# Nanobody interface with a TetR family regulator

This site on a TetR family transcriptional regulator from Actinomycetes asks a binder to handle two kinds of chemistry at once. Its helices present long, positively charged arginines, while nearby stretches rich in glycine and threonine offer backbone groups and small nonpolar surfaces. All structures and binding effects here are computed, and none of the binders has been made or assayed.

Target sequence: MVRASELLTQDEVGLLTRALLEWGGPAHCSDQLAVGMGFGGTQDLLDQGRRLRNALREDAPLNAADWARTLLATEIVFVSDLAGSGVEWSTTTGRDDEATIRMLRVIQRKLARTVSRYYGKRPSE

Starting nanobody (VHH): QLQLVESGGGLVQAGGSMRLSCAASRNIADSEVGWHRQAPGKQRELVAKIKKDKTGYADSVKGRFTISRDNTKNTVYLQMNSLKVEDTAVYYCAADDLEELEWYWGQGTQVTVSS

Here is the predicted structure of the unmutated complex.
């Protein structure tokens, strides 16, 4: 179990919490997409998203699956903003696209060891 | 718990104008507030959004709709001009609450645009 403060800055945690919040507001999600992100369906995405947002705010420990789902939900809501909300990420969140992708790359590197199993094994493994 | 009440909907002829209001039960000056709509058989879609001084619009309404706020009245408005039949929908107001990390939604107001 790993706390956000062990790996991430407060600004980086802020990006993750905002992204999880977007799924409860402007971003739409089908059951199929939610399952693809590792949730049990749309309602589970909303329920687990709330739990994860609150855990991040309180610096509660999260397991590897929680980190993987949080990261994936963040990546999808940002990159697929037009398909989800129909309005650009910067319009719904006030966050600049270029700054967001740079911070997301840093987050990905920091979480890489924590979430690596959820991206599968390389072909030689 | 933040409460939002939409008003101003109704029947209007194509090409006409209408103004929707979203009254909040508390100060929403720092909230992201959005207008969403849901036409019959379609998914709810974001139409317009305001956060502080920044606004954003869906392409389908850009140039015709204007979102604004009056913080002294805790109210957000959607001015809809040059209305088209395809603008017919239930319009919902939504605002975030960063203390609770939640979205709050109004009950919706019907807008019907007739030809």
């Amino acid at each position: 179990m790993v706390r956000a403060s062990e790996l991430l800055t407060q600004d980086e945690v802020g990006l993750l919490t905002r992204a999880l919040l977007e799924w409860g507001g402007p971003a739409h999600c089908s059951d199929q997409l939610a399952v693809g992100m590792g949730f049990g369906g749309t309602q589970d995405l909303l329920d687990q998203g709330r739990r994860l947002r609150n855990a991040l705010r309180e610096d509660a420990p999260l397991n590897a699956a929680d980190w993987a789902r949080t990261l994936l939900a963040t990546e999808i809501v940002f990159v697929s903003d037009l398909a989800g909300s129909g309005v650009e990420w910067s319009t719904t969140t006030g966050r600049d696209d270029e700054a967001t992708i740079r911070m997301l790359r840093v987050i990905q590197r920091k979480l890489a060891r924590t979430v690596s199993r959820y991206y599968g094994k390389r072909p030689s493994e | 718990q933040l409460q939002l009440v939409e008003s101003g909907g109704g029947l209007v002829q194509a090409g006409g104008s209408m103004r929707l209001s979203c009254a909040a039960s508390r100060n929403i000056a720092d909230s992201e507030v959005g207008w969403h709509r849901q036409a019959p058989g379609k998914q709810r879609e974001l139409v317009a959004k305001i956060k502080k001084d920044k606004t954003g619009y869906a392409d389908s309404v850009k140039g015709r709709f204007t979102i604004s706020r009056d913080n002294t009245k805790n109210t957000v408005y959607l001015q809809m001009n040059s209305l088209k039949v395809e603008d017919t929908a239930v319009y919902y107001c939504a605002a975030d609450d960063l203390e609770e990390l939640e979205w709050y939604w109004g009950q919706g107001t019907q807008v019907t645009v007739s030809s």

Residues are numbered sequentially along each chain, without an antibody numbering scheme. Each step makes one change to the binder in the current lead, meaning the best design so far, and is compared with that lead.

## CDR2 and the threonine patch

Step 1 is K49→L in CDR2. The lysine rests against target T91 and T92 and forms a hydrogen bond to the T91 backbone. The change comes out ahead in the prediction and is carried forward. Leucine keeps both threonine contacts without the hydrogen bond, while binder H36 and W105 lose touch with target P26 and G25, respectively. The threonine methyl groups probably suit a nonpolar neighbor better than a partly buried charge.

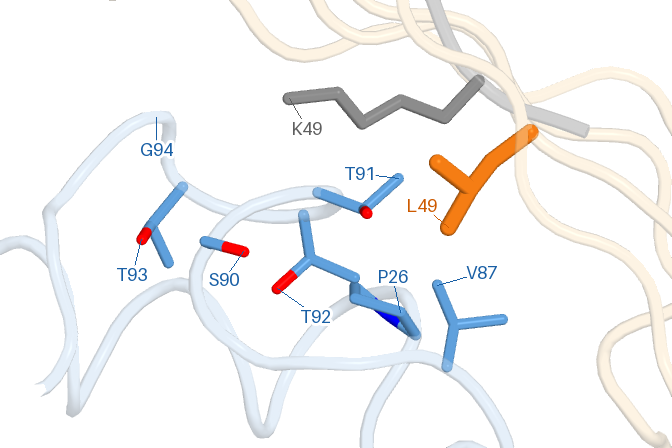
K49→L near target V87, T91 and T92, with the old side chain in gray, the new one in orange and target residues in blue. Here and below, any dashes link polar atoms that lie close in one sampled model; some don't hold up in repeat predictions, and the text doesn't count them.

Step 2, L49→F, replaces the leucine now lying against target T91 and T92. It is predicted to diminish binding. Phenylalanine reaches the same two residues, and binder W105 regains target G25, so the contacts do not explain the loss. The rigid ring may simply fit less well.

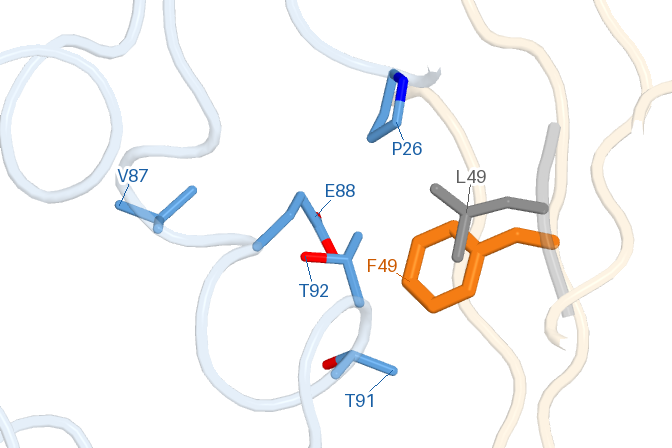
L49→F with target P26, V87, T91 and T92.

Step 3 makes G56→M, at a CDR2 glycine that only grazes target V87 and T91. This design comes out behind in the prediction. Methionine makes little contact with T91, and binder L49 loses its own contact there, suggesting that the added bulk disturbs useful packing.

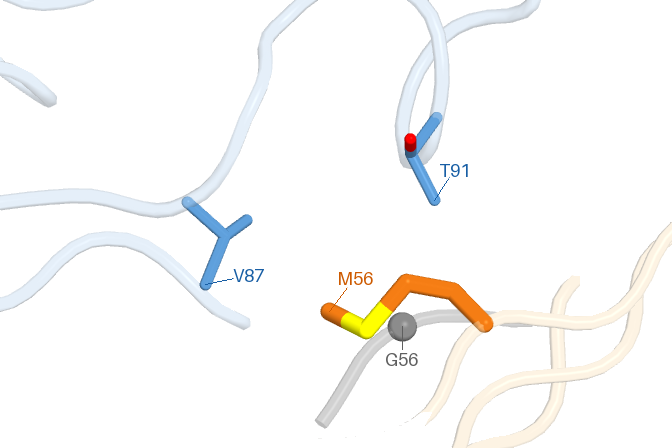
G56→M with target V87 and T91.

Step 4 is L49→Y, again at the leucine contacting target T91 and T92. The change is predicted to be deleterious. Tyrosine retains only T91. Taken with phenylalanine, this suggests that the patch accommodates a branched aliphatic side chain better than an aromatic one.

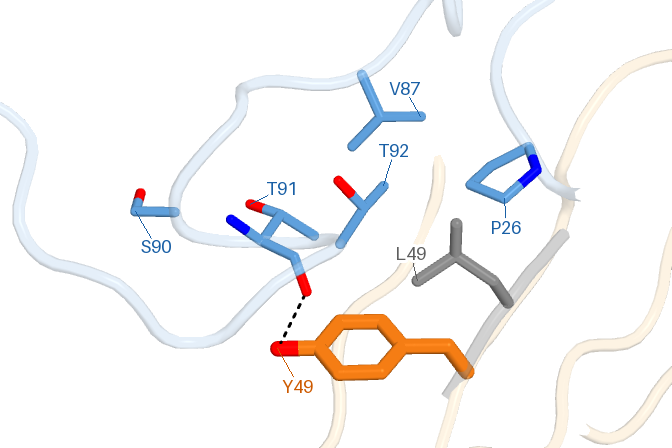
L49→Y with target P26, V87, T91 and T92.

## CDR3 and the edge of CDR2

Step 5 is E102→W in CDR3, where the glutamate lies along target R50 and forms salt bridges with R50 and R53. The variant falls far behind in the prediction. No reliable bound arrangement emerges, so its contacts cannot be described. Removing the negative partner of two arginines is a likely cause.

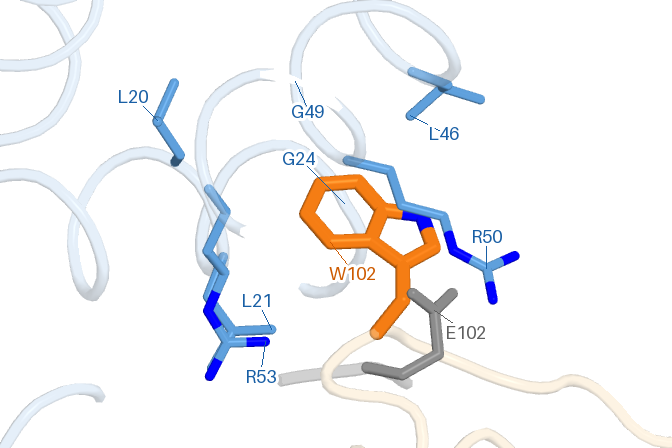
E102→W with target L21, R50 and R53.

Step 6, Y57→L, alters a CDR2 tyrosine in faint contact with target G86 and V87. It is predicted to be neutral and is not kept. Leucine just brushes V87, consistent with a peripheral position where the ring contributes little.

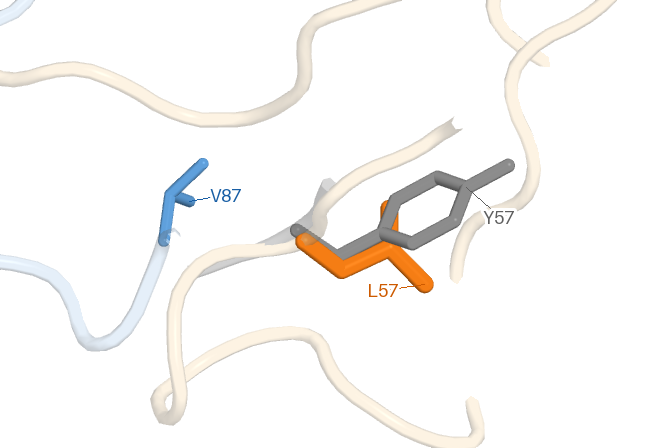
Y57→L with target V87.

Step 7 makes W103→V. This CDR3 tryptophan covers target L21, G24, G25 and P26 and forms a hydrogen bond to the L21 backbone. The change is predicted to diminish binding sharply, and the binder can no longer be placed with confidence. Glycines leave backbone exposed for a broad ring to lie on, and valine probably fails because its side chain offers neither that area nor a hydrogen bond donor.

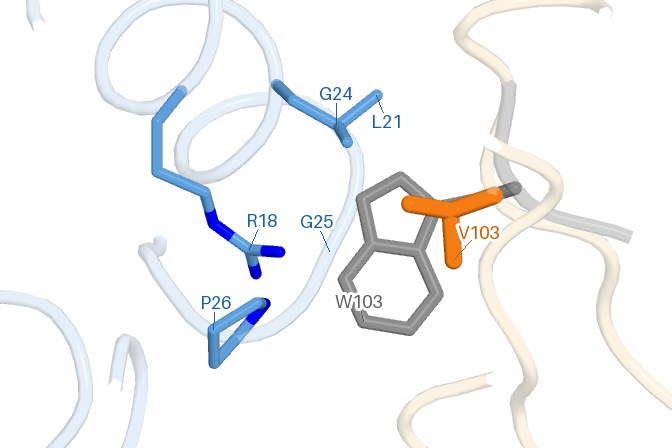
W103→V with target L21, G24, G25 and P26.

## CDR1 and CDR2 around target T92

Step 8 is E32→S in CDR1. The glutamate forms a salt bridge with target R18 and touches T92, and it also sits near the negatively charged target E22. The change is predicted to boost binding greatly, and the current lead becomes E32→S/K49→L. Serine forms a hydrogen bond to the T92 backbone, and binder K51 gains contact with target G94. Relief of charge repulsion, together with the new bond, apparently outweighs the lost salt bridge.

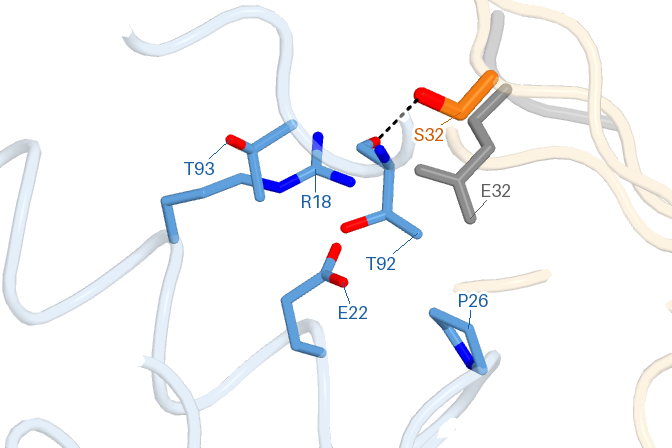
E32→S with target R18, E22 and T92.

Step 9, S32→Y, replaces the serine bonded to the backbone of target T92. The result comes out far behind in the prediction. Tyrosine leans on target P26 and T92 but lacks that bond. Binder L46 also loses P26, and binder K51 loses target T93 and G94, so the ring seems to crowd its neighbors off the surface.

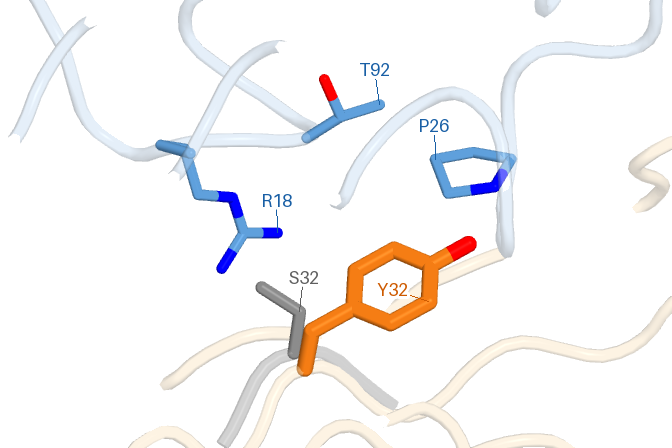
S32→Y with target R18, P26 and T92.

Step 10, L49→K, restores the starting residue where leucine meets target T91 and T92. It is predicted to be strongly deleterious. Lysine touches both threonines and target E88, and binder L101 gains target T17. Extra contacts evidently need not help: as in step 1, the cost of stripping water from a charge may dominate.

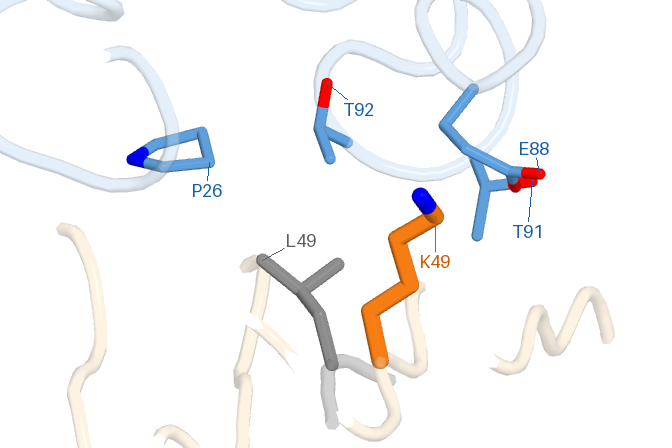
L49→K with target E88, T91 and T92.

## CDR3 along the target arginines

Step 11 is L98→G, at a leucine that lightly touches target R18 and L21. The change is predicted to diminish binding. Glycine has no stable target contact, and the backbone hydrogen bond from binder E99 to target R57 disappears. Target R18 gains a hydrogen bond with binder S32 and a salt bridge with binder E100, but these seem not to compensate. Glycine may make the loop too flexible.

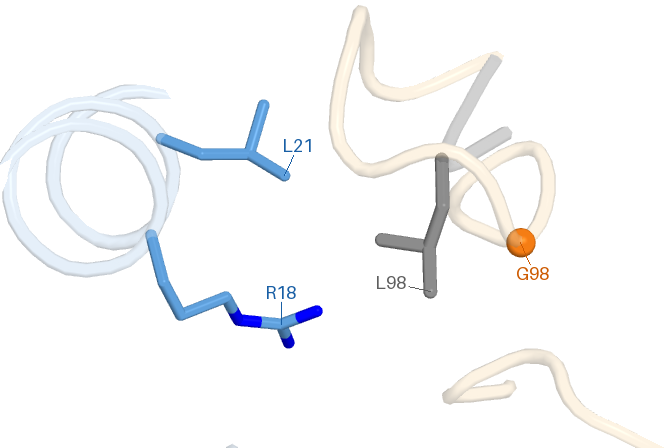
L98→G with target R18 and L21.

Step 12 makes L101→Q. The leucine lies against target R53 and R57, and its backbone forms a hydrogen bond with R53. Glutamine comes out behind in the prediction. It only skims target L21, R53 and R57, and the backbone bond is gone. Binder E99 also loses its bond to R57, and binder E102 its packing against target R50. Leucine probably steadies this stretch by resting on the nonpolar stems of the arginines.

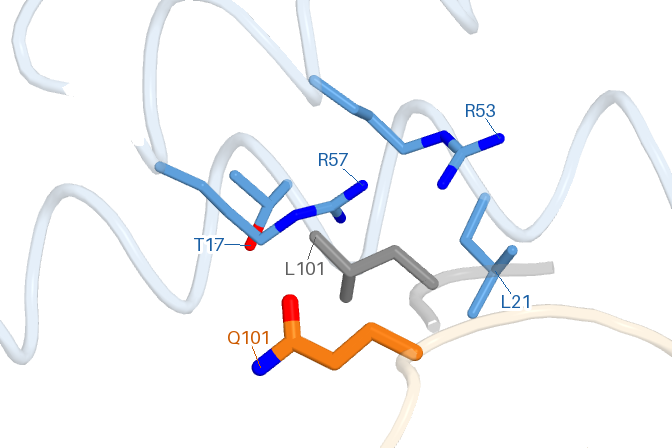
L101→Q with target L21, R53 and R57.

Step 13, E99→S, changes a residue whose backbone forms a hydrogen bond with target R57. The prediction is about level, and the current lead stays. Serine retains only slight contact with R57, which suggests that neither this acid nor its backbone bond is essential alone.

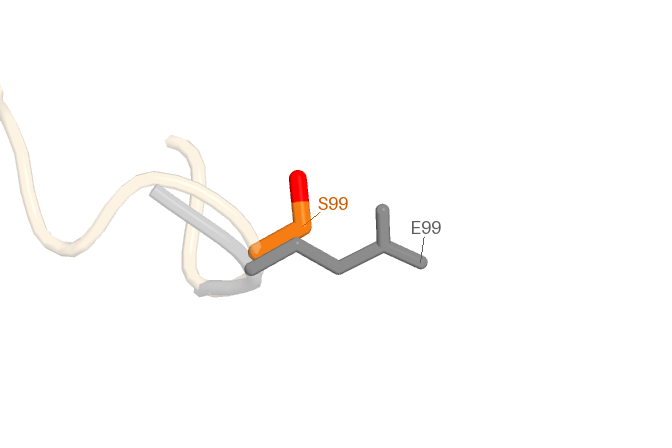
E99→S, with no target residue near enough to be drawn.

## CDR2 lysines beside target T91 to G94

Step 14 is K51→V. The lysine contacts target T93 and G94 while sitting near the like charge of target R18. The change is predicted to be deleterious. Valine removes that repulsion but touches only target T92, so the reach of the longer side chain may matter more than its awkward charge.

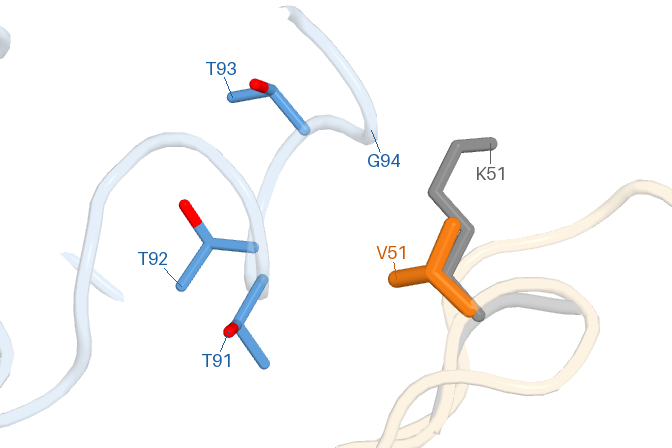
K51→V with target T91, T92, T93 and G94.

Step 15, K54→L, replaces a lysine resting on target T91. It comes out behind in the prediction. Leucine keeps that contact, while binder L46 loses target P26. The local contacts give no clear reason, but the exchange favored at binder position 49 does not transfer here.

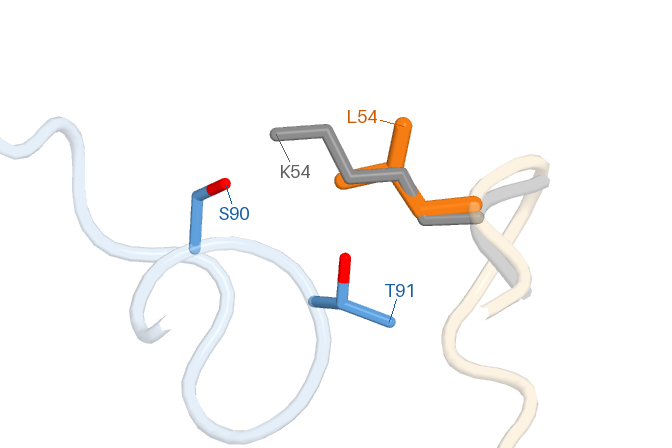
K54→L with target S90 and T91.

## Acidic side chains of CDR3

Step 16 makes E102→W in the current lead, which now carries S32. The glutamate still pairs with target R50 and R53. The change is predicted to diminish binding. This time tryptophan can be placed, against R50, but both salt bridges are absent. Packing alone seems a poor substitute for complementary charge.

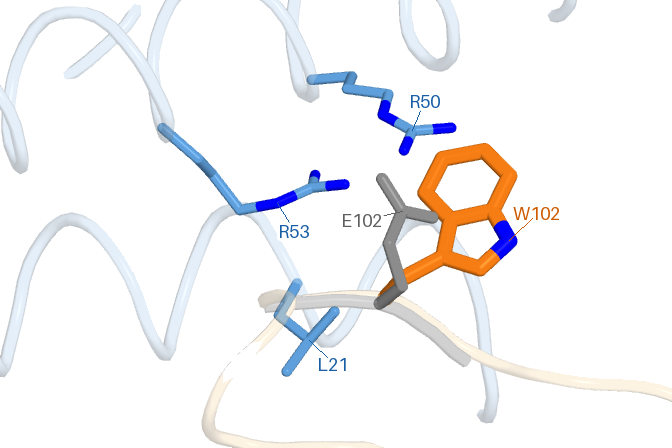
E102→W with target L21, R50 and R53.

Step 17 is E100→V, at a glutamate that scarcely reaches target R57. It is predicted to be neutral and is not adopted. Valine makes only glancing contact with target N54 and R57. An acid without a salt bridge appears to be replaceable here.

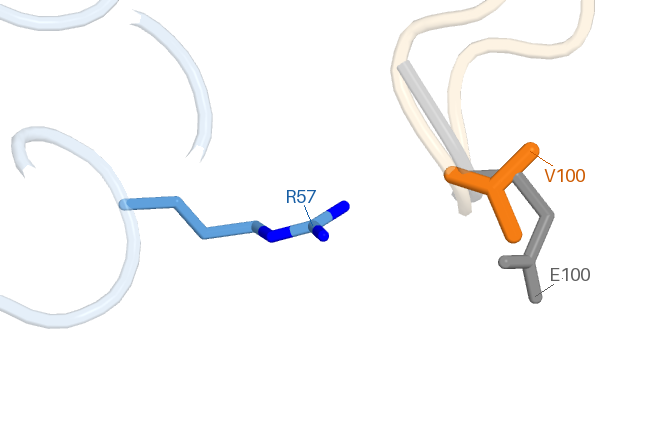
E100→V with target R57.

Step 18 makes D96→L, at an aspartate that forms a salt bridge with target R18. The variant lands far behind in the prediction. Leucine contacts target L21 and binder S32 gains a hydrogen bond to R18, but the salt bridge is lost, as is the bond from binder E99 to target R57. With binder E32 already replaced, the change probably leaves R18 without an acidic partner on the binder.

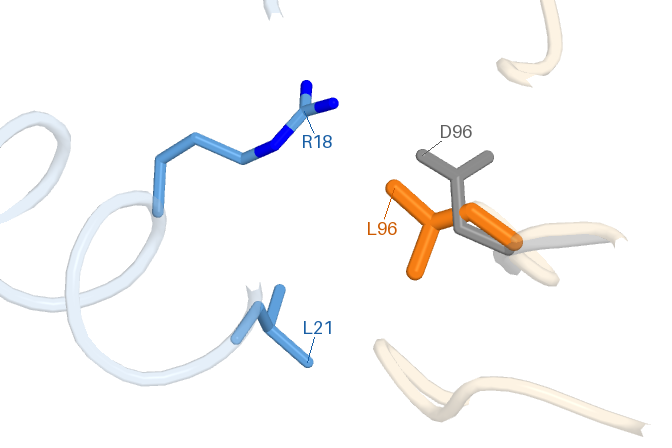
D96→L with target R18 and L21.

## The whole interface

The best design is E32→S/K49→L. It comes out far ahead of the starting nanobody in the prediction, and its interface is modelled with confidence.

Final sequence: QLQLVESGGGLVQAGGSMRLSCAASRNIADSSVGWHRQAPGKQRELVALIKKDKTGYADSVKGRFTISRDNTKNTVYLQMNSLKVEDTAVYYCAADDLEELEWYWGQGTQVTVSS

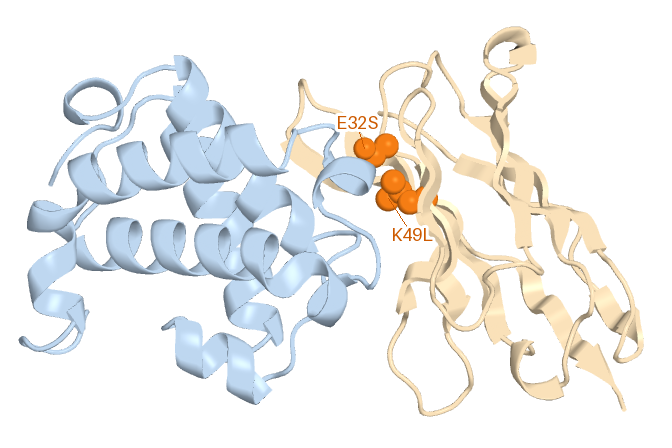
The final complex, with the target in pale blue, the binder in pale orange and the side chains changed by E32→S/K49→L as orange spheres.

The predictions favor an interface anchored by CDR3. Binder D96 supplies an acid for target R18, and binder E102 does the same for target R50 and R53. Binder W103 provides a broad ring and a hydrogen bond at the surface running from target L21 to P26. Leucine is preferred at binder 101, against the arginine stems, and at binder 98, where it may support the loop.

Around target T91 to G94, the predictions favor a small hydrogen-bonding residue at binder 32, a medium aliphatic one at 49, and retention of binder K51, K54 and G56. Binder positions 57, 99 and 100 each tolerate the one replacement tried. The predictions disfavor an acid near target E22, aromatic rings at binder 32 or 49, a lysine at 49, shrinking W103, and trading the CDR3 salt bridges for hydrophobic contact.